# Fitting a nanobody to the helices of a DUF1016 domain

The surface covered by the starting nanobody was mostly helical. It belonged to a DUF1016 N-terminal domain-containing protein from Capnocytophaga, and offered a hydrophobic patch with a polar, charged flank and a loop at its edge. All structures and binding outcomes here were computed, not measured.

Target sequence: MKKDTKPLNKNLLSELSVLIENGQQQIVYYANSTLTLVFWQVGKRINEDVLNNERATYGKRIVPMIANELESKYGRNFTEKNIRRMMQFAEVFPDFQIVVPLSRQLSSSSIW

Starting nanobody: EVQLVESGGGLVQAGGSLRLSCVASGITSRLVFMAWYRQPPGNERDWVATIELSSTSYADSVKGRFTVSRDNAKNTLYLQMNSLEPEDTATYYCWDVFRDIWGQGTLVTVSS

Folding the sequences together gives this model.
């Protein structure tokens, strides 16, 4: 009777690891790009609400309140700090045509 | 499964009008962030219009002639095209920006 005791092929493991890691990186890229666009939309919509409410102190009150509700419901991406980053992002980059390719370029960075 | 199907394309004389539709099927949530693109024969896909929750935007070449709108009760995106020019000849695509899903397109041919 013969036993099959061949050792695990290190070249096979290396090739499998490359496939898995490449695939995981692409998933992260796609998710980060989509999140950037979602956050752009969130920041933009909050900026519009603040602008339409003409009171100077409205934004100071409403932003922490929004952050409390959103962080409680959706998690740590929606801290007040990040909400303000979303608002700033949308203010600096108001143009859809700029933001879409920018979201692809930023997908390798954890800016949120 | 979310699918986008464009319709309403065809042959029209310069100066004429067409209304394109993009029906989304398999959707469980509202159409929020949608765009129209067009691909002229032998050219790259160009941005035409974007519709967001509370705003719309247009490429300079179509401003004042094209209007994007949405009927969420019917899960349908529209593009009203007026004062058509031969340069508007293209295959028109709708795009669900968050879902990154494209329709198959509808051909518009504008004759002089």
């Amino acid at each position: 009777m013969k036993k099959d005791t061949k050792p695990l092929n290190k070249n096979l493991l290396s090739e499998l690891s490359v496939l898995i890691e490449n695939g995981q990186q692409q998933i992260v890229y796609y998710a980060n790009s989509t999140l950037t666009l979602v956050f752009w939309q969130v920041g933009k919509r909050i900026n519009e609400d603040v602008l339409n409410n003409e009171r100077a102190t409205y934004g100071k009150r409403i932003v922490p309140m929004i952050a409390n509700e959103l962080e409680s419901k959706y998690g740590r991406n929606f801290t007040e700090k990040n909400i303000r980053r979303m608002m700033q992002f949308a203010e600096v980059f108001p143009d859809f045509q700029i933001v879409v390719p920018l979201s692809r370029q930023l997908s390798s960075s954890s800016i949120w | 499964e979310v699918q986008l199907v464009e319709s309403g394309g065809g042959l029209v004389q310069a100066g004429g009008s067409l209304r394109l539709s993009c029906v989304a099927s398999g959707i469980t949530s509202r159409l929020v962030f949608m765009a129209w693109y067009r691909q002229p024969p032998g050219n790259e896909r160009d941005w035409v219009a974007t519709i967001e929750l509370s705003s719309t935007s247009y490429a300079d070449s179509v401003k004042g002639r094209f209007t994007v709108s949405r009927d969420n009760a019917k899960n349908t995106l529209y593009l009203q095209m007026n004062s058509l020019e031969p340069e508007d000849t293209a295959t028109y695509y709708c795009w669900d920006v968050f879902r990154d899903i494209w329709g198959q397109g509808t051909l518009v041919t504008v004759s002089s």

Residues are numbered sequentially along each chain, without an antibody numbering scheme. Binder F33, W47, T50, W95 and V97 gathered around target F96, while binder F98 lay against target L37, V38 and Q41. On the polar flank, binder E52, S54 and S55 met target Q41, K44 and E48. Each mutant was made from the current lead, the best design so far, and compared with it.

## CDR3 and the polar flank

Applied to the starting binder, V97->D in CDR3 was predicted to be highly detrimental to binding. The valine had rested against target F96, and the mutant could not be placed on the target with confidence. Aspartate is costly to strip of water, and an aromatic ring probably offered its charge little in return.

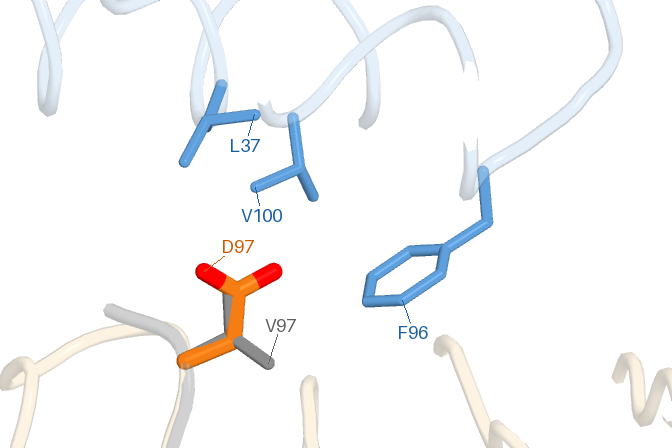
Binder V97->D, laid onto the earlier pose near target L37, F96 and V100, with the old side chain gray, the new one orange and target residues blue. Here and below, any dashes link polar atoms that lie close in one sampled model; some don't hold up in repeat predictions, and the text doesn't count them.

Together, S55->T in CDR2 and F98->Y in CDR3 appeared to compromise predicted binding severely. S55 had hydrogen-bonded to target K44, and F98 had covered target L37, V38 and Q41. No reliable pose emerged. Either the added methyl or the added hydroxyl might have been hard to accommodate.

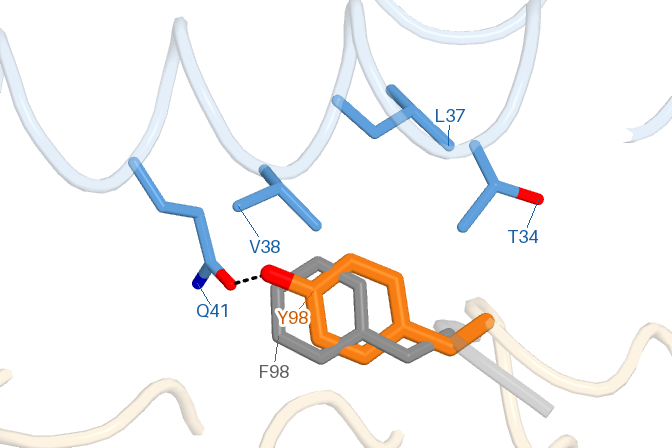
Binder F98->Y beside target T34, L37, V38 and Q41.

With E52->V in CDR2, computed binding went down sharply, and the mutant found no convincing pose. The glutamate had lain along target Q41 and K44, hydrogen-bonding to the first and forming a salt bridge with the second. Valine could supply neither bond, which probably explained the loss.

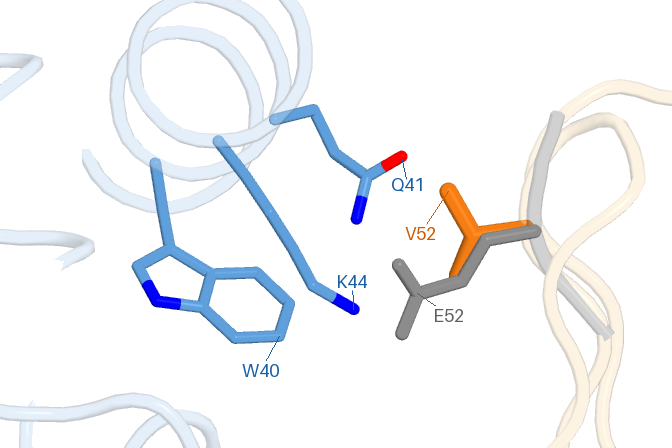
Binder E52->V, laid onto the earlier pose near target W40, Q41 and K44.

Predicted affinity for the L53->I mutant went up, and it became the current lead. In CDR2, the leucine had only grazed target Q41, whereas the isoleucine packed against target R45. Moving the branch nearer the backbone may have presented a better surface to the arginine's hydrocarbon stem.

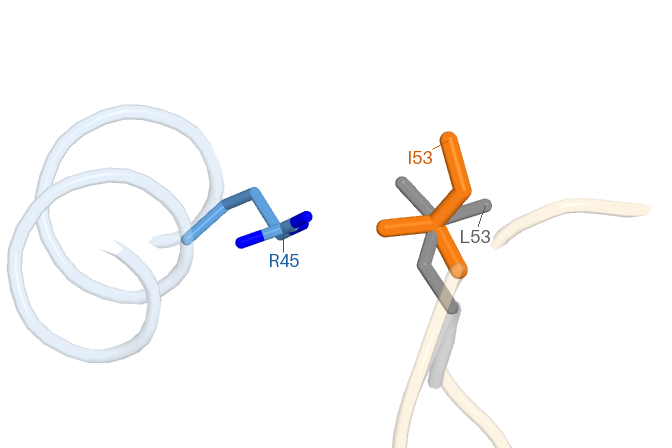
Binder L53->I beside target R45.

## Around target F96

For T50->V in CDR2 combined with R99->F in CDR3, modelled binding deteriorated relative to the current lead. Position 50 touched target F96 before and after, and neither residue at 99 made a steady contact. Elsewhere, binder W95 and V97 left F96, and S55 lost its bond to target K44. Binder V97 reached target V100 and R104 instead, and S54 bonded to target R45, apparently a poor exchange.

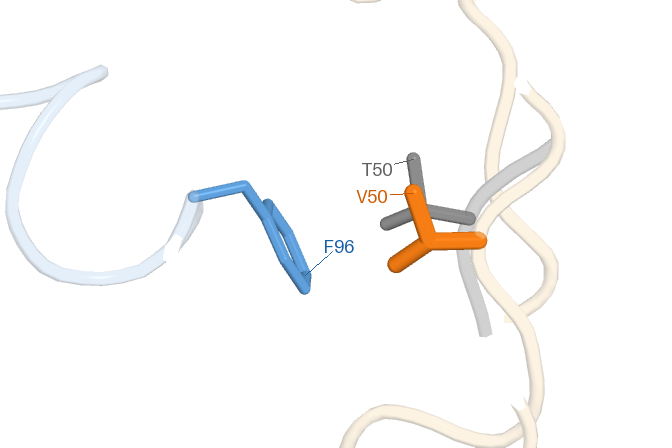
Binder T50->V beside target F96.

In CDR1, F33->W was predicted to be roughly neutral for binding and was not retained. The larger ring kept the phenylalanine's contacts with target W40, Q41 and F96 and added L37 and V100. Binder V97 and D100 also reached target R104. However, binder T50 left F96, and S54 and S55 lost their hydrogen bonds, so gains and losses may have cancelled.

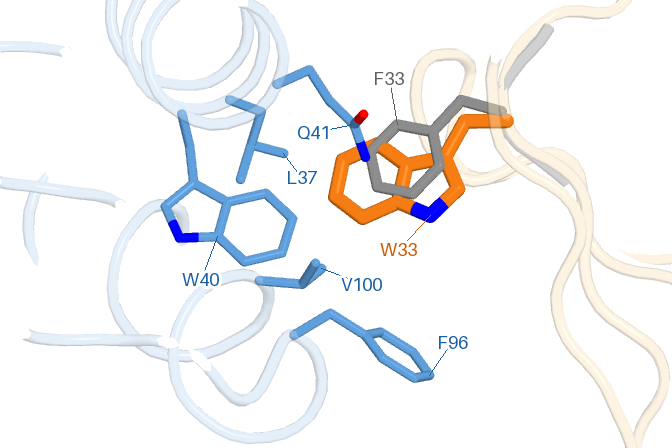
Binder F33->W among target L37, W40, Q41, F96 and V100.

## Target K44 and the edges of the site

The substitution S55->H appeared to weaken predicted binding. Serine's hydrogen bond to target K44 gave way to glancing contact with K44 and E48, although the backbone of binder F98 gained a bond to target T34. The bulkier ring was probably less suited to this polar edge than a small hydroxyl group.

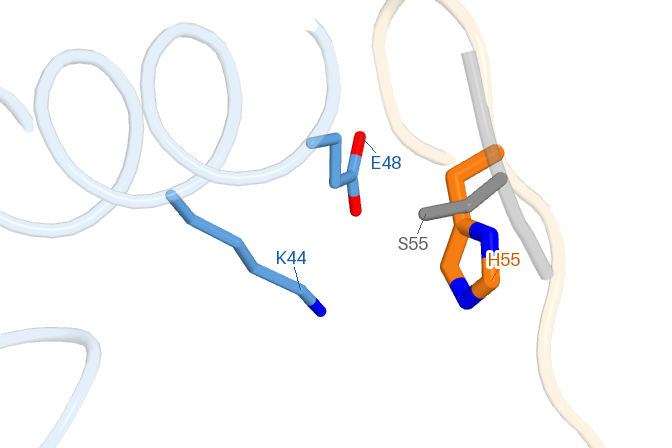
Binder S55->H beside target K44 and E48.

With R99->V, computed binding went down. Neither side chain held a steady contact, so local interactions did not explain the result. As in the mutant containing R99->F, binder W95 and V97 left target F96 and S55 lost K44, while S54 bonded to target R45. Binder D100 also met target R104. The recurring pattern suggested that a hydrophobic residue at 99 altered how CDR3 sat.

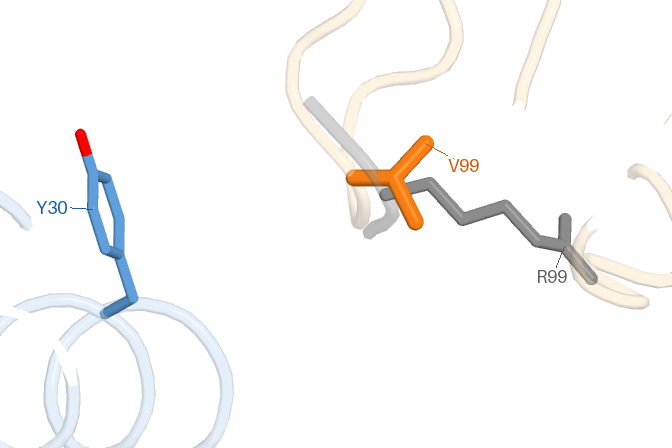
Binder R99->V near target Y30.

Predicted affinity for the E52->R mutant fell steeply, with no dependable pose. The substitution removed the acid that had bonded to target Q41 and K44 and offered the lysine a like charge. Since uncharged valine had also fared badly, loss of the glutamate's bonds was a likelier common cause than repulsion.

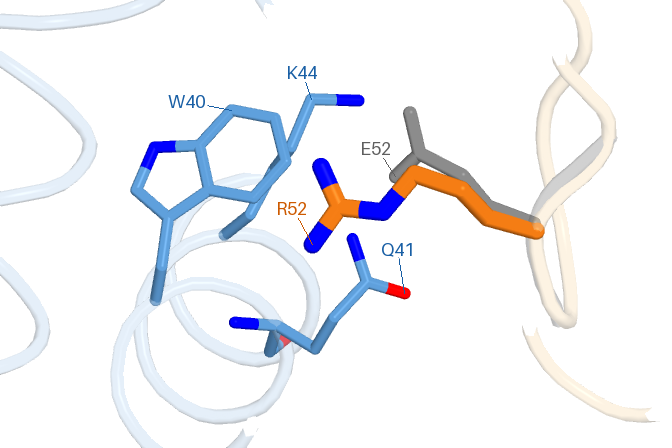
Binder E52->R, laid onto the earlier pose near target W40, Q41 and K44.

For S55->F with F98->Y, modelled binding deteriorated greatly, and the mutant could not be positioned confidently. Phenylalanine could not reproduce serine's bond to target K44, and tyrosine brought a hydroxyl toward target L37, V38 and Q41. Both mutants containing Y98 had also changed position 55, so the tyrosine's own effect remained unknown.

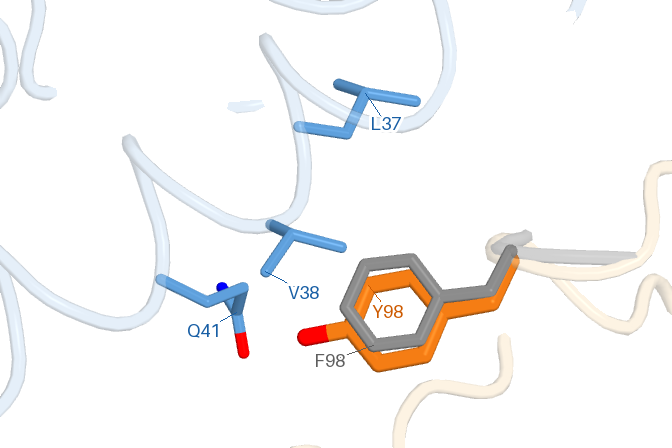
Binder F98->Y, laid onto the earlier pose near target L37, V38 and Q41.

## CDR2 and target R45

Applied together, T50->V and S54->R were predicted to benefit binding, and both were carried into a new lead. V50 touched target F96 as threonine had, with a methyl replacing the hydroxyl. R54 gave up serine's hydrogen bond to target E48 and packed against target R45, while binder E52 came close to E48.

Both new pairings brought like charges together, so the contacts did not readily explain the gain. Arginines can stack despite their charge, and valine may have suited the aromatic patch, but neither substitution was tested alone.

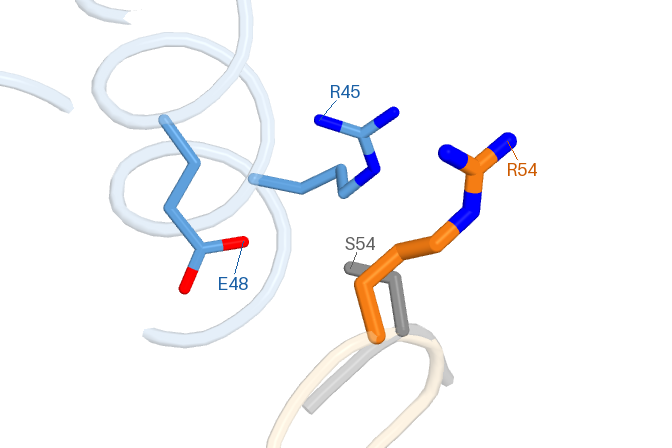
Binder S54->R beside target R45 and E48.

## CDR1, CDR3 and the neighbouring helices

The pair V32->I in CDR1 and F98->G in CDR3 appeared to boost predicted binding, and this mutant became the current lead. V32 had made no steady contact, but I32 packed against target E15, V18 and L19. G98 gave up the ring's packing on target L37, V38 and Q41 and merely brushed N22, G23, T34 and V38.

The binder shifted: its R30 reached target V18, its F33 added target L19 and L37, and its E52 moved away from target E48. Removing the ring may have let CDR1 settle against the helix bearing V18 and L19, with isoleucine supplying extra hydrophobic surface. The credit could not be divided between the substitutions.

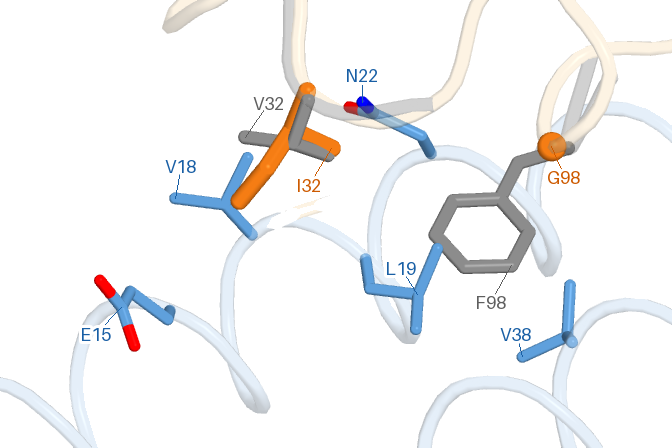
Binder F98->G and V32->I near target E15, V18, L19, N22 and V38, with the old binder laid onto the new pose.

With R30->H and E52->M, computed binding went down sharply, leaving no credible pose. R30 had touched target V18, and E52 had packed against target W40, Q41 and K44 while keeping its polar bonds. Methionine offered length but no charge. The earlier substitutions at 52 made it the likelier cause, although H30 could have contributed.

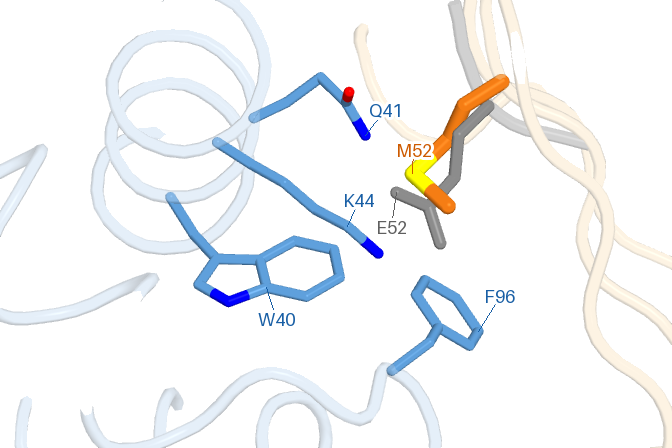
Binder E52->M, laid onto the earlier pose near target W40, Q41, K44 and F96.

## Beside target L37

Predicted affinity for the V97->L mutant dropped heavily, and no trustworthy pose was found. In the current lead, V97 lay against target L37 and F96. Leucine is also hydrophobic, but longer and differently branched. Taken with the aspartate result, this suggested that the site needed valine's compact shape as well as its nonpolar character.

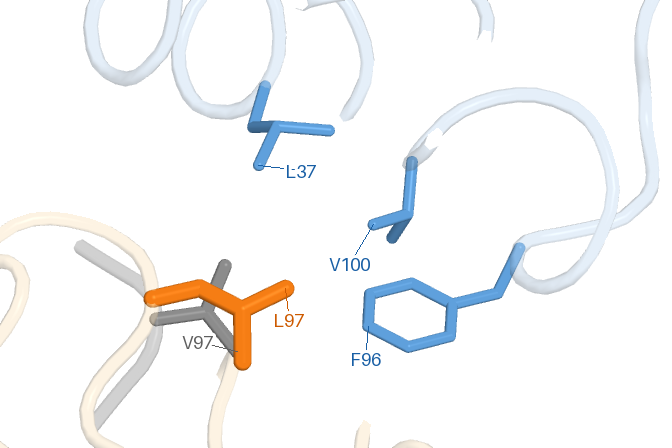
Binder V97->L, laid onto the earlier pose near target L37, F96 and V100.

For R54->K with V97->W, modelled binding deteriorated severely, again without a reliable placement. In the current lead, R54 formed a salt bridge with target E15 as well as lying against R45. Lysine kept the charge but lacked arginine's flat end. Tryptophan probably crowded the space by target L37 and F96, given the leucine result, so the lysine could not be judged separately.

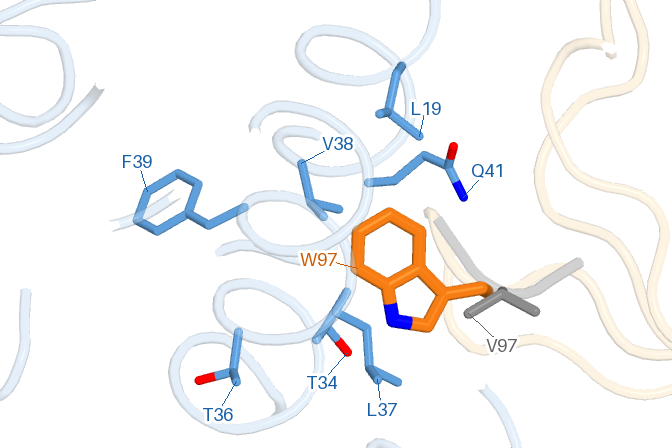
Binder V97->W, laid onto the earlier pose near target residues including L19, T34, L37, V38 and Q41.

Applied to CDR1, I32->Q and F33->K were predicted to be very damaging to binding, and no pose was convincing. I32 had covered target E15, V18 and L19, while F33 had spanned target L19, L37, W40, Q41 and F96. An amide and a charged amine were probably poor partners for this largely nonpolar surface, though their separate costs were unknown.

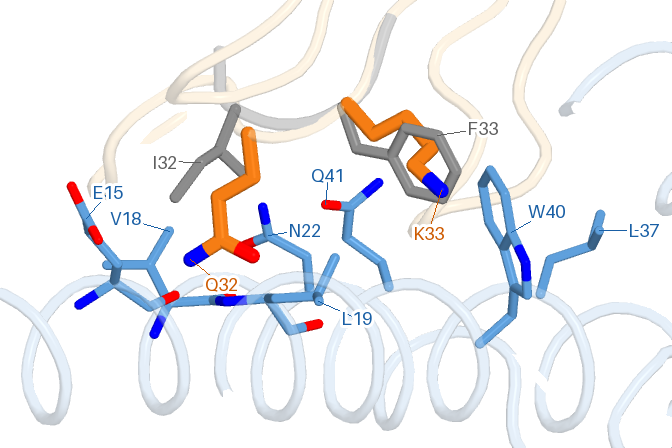
Binder F33->K and I32->Q, laid onto the earlier pose near target E15, V18, L19, L37, W40 and Q41.

The combination of F33->I and G98->L appeared to compromise predicted binding greatly. Of the phenylalanine's partners, I33 kept only target Q41, and L98 just skimmed target Y30, T34, L37 and V38. The binder shifted, pulling its R30 and I32 off target V18 and bringing its E52 close to target E48. New hydrogen bonds, from binder S55 to E48 and from the R99 backbone to Y30, evidently did not compensate. Losing the ring, restoring bulk at 98, or both could have displaced CDR1.

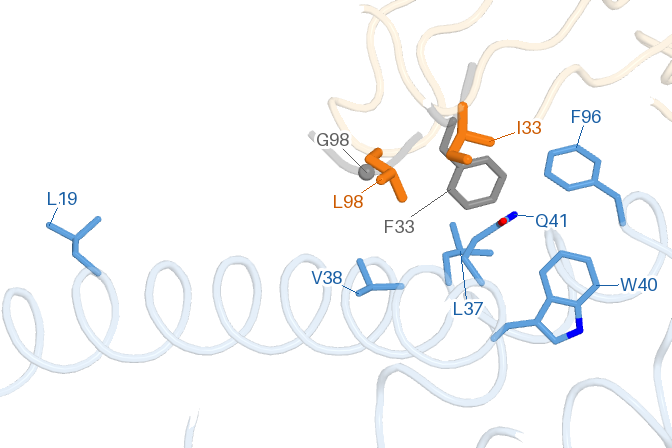
Binder F33->I and G98->L near target L19, L37, V38, W40, Q41 and F96.

## The rim at target K44 and E48

With S55->Y, computed binding went down steeply, and the mutant had no well-defined pose. In the current lead, serine made only slight contact with target K44 and E48, so a lost hydrogen bond was an unlikely explanation. As with histidine, the ring may have been too bulky for this rim.

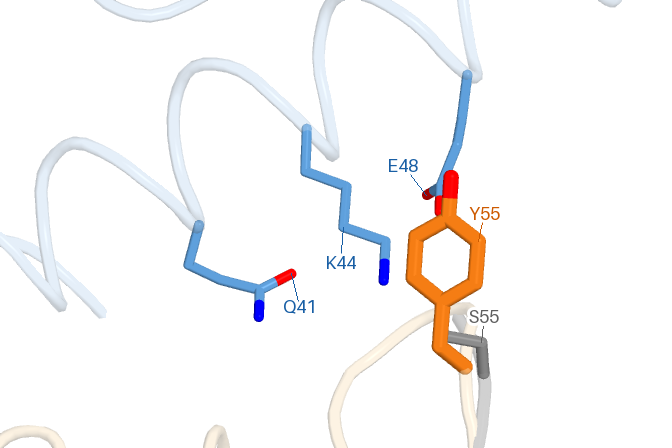
Binder S55->Y, laid onto the earlier pose near target Q41, K44 and E48.

## What the target asked of a binder

The best design overall carried V32->I, T50->V, L53->I, S54->R and F98->G. Its predicted binding was far better than that of the starting nanobody, although its modelled interface was only moderately confident.

Final nanobody: EVQLVESGGGLVQAGGSLRLSCVASGITSRLIFMAWYRQPPGNERDWVAVIEIRSTSYADSVKGRFTVSRDNAKNTLYLQMNSLEPEDTATYYCWDVGRDIWGQGTLVTVSS

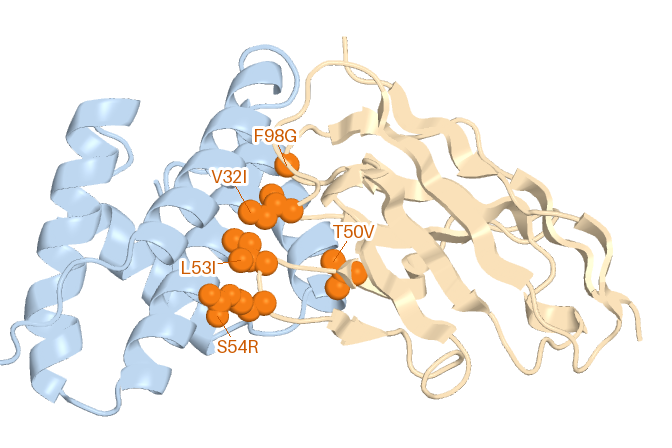
The whole final complex, with the target pale blue, the binder pale orange and side chains that differ from the start as orange spheres.

The predictions favored a hydrophobic centre around target F96 and L37, formed by binder F33, A35, Y37, W47, V50, W95 and V97. Position 33 was best served by an aromatic ring, with tryptophan about equal to phenylalanine in the earlier pose, and position 97 by compact valine. On the polar flank, they favored glutamate at 52 facing target Q41 and K44, isoleucine at 53 against target R45, and a small serine at 55.

They also favored covering target E15, V18 and L19, achieved with isoleucine at binder position 32 together with glycine at 98. Arginine at 54, introduced alongside V50, ended up paired with target E15. Binder R99 finally hydrogen-bonded to target N22 and the site around Q26, but had seemed to matter even when it lacked a steady contact.

The changes that the predictions disfavored were replacing binder E52, adding charge or bulk at 97, placing rings at 55, making 99 hydrophobic, and making 32 and 33 polar together. Exchanging the ring at 33 for isoleucine while enlarging 98 was likewise predicted to be costly.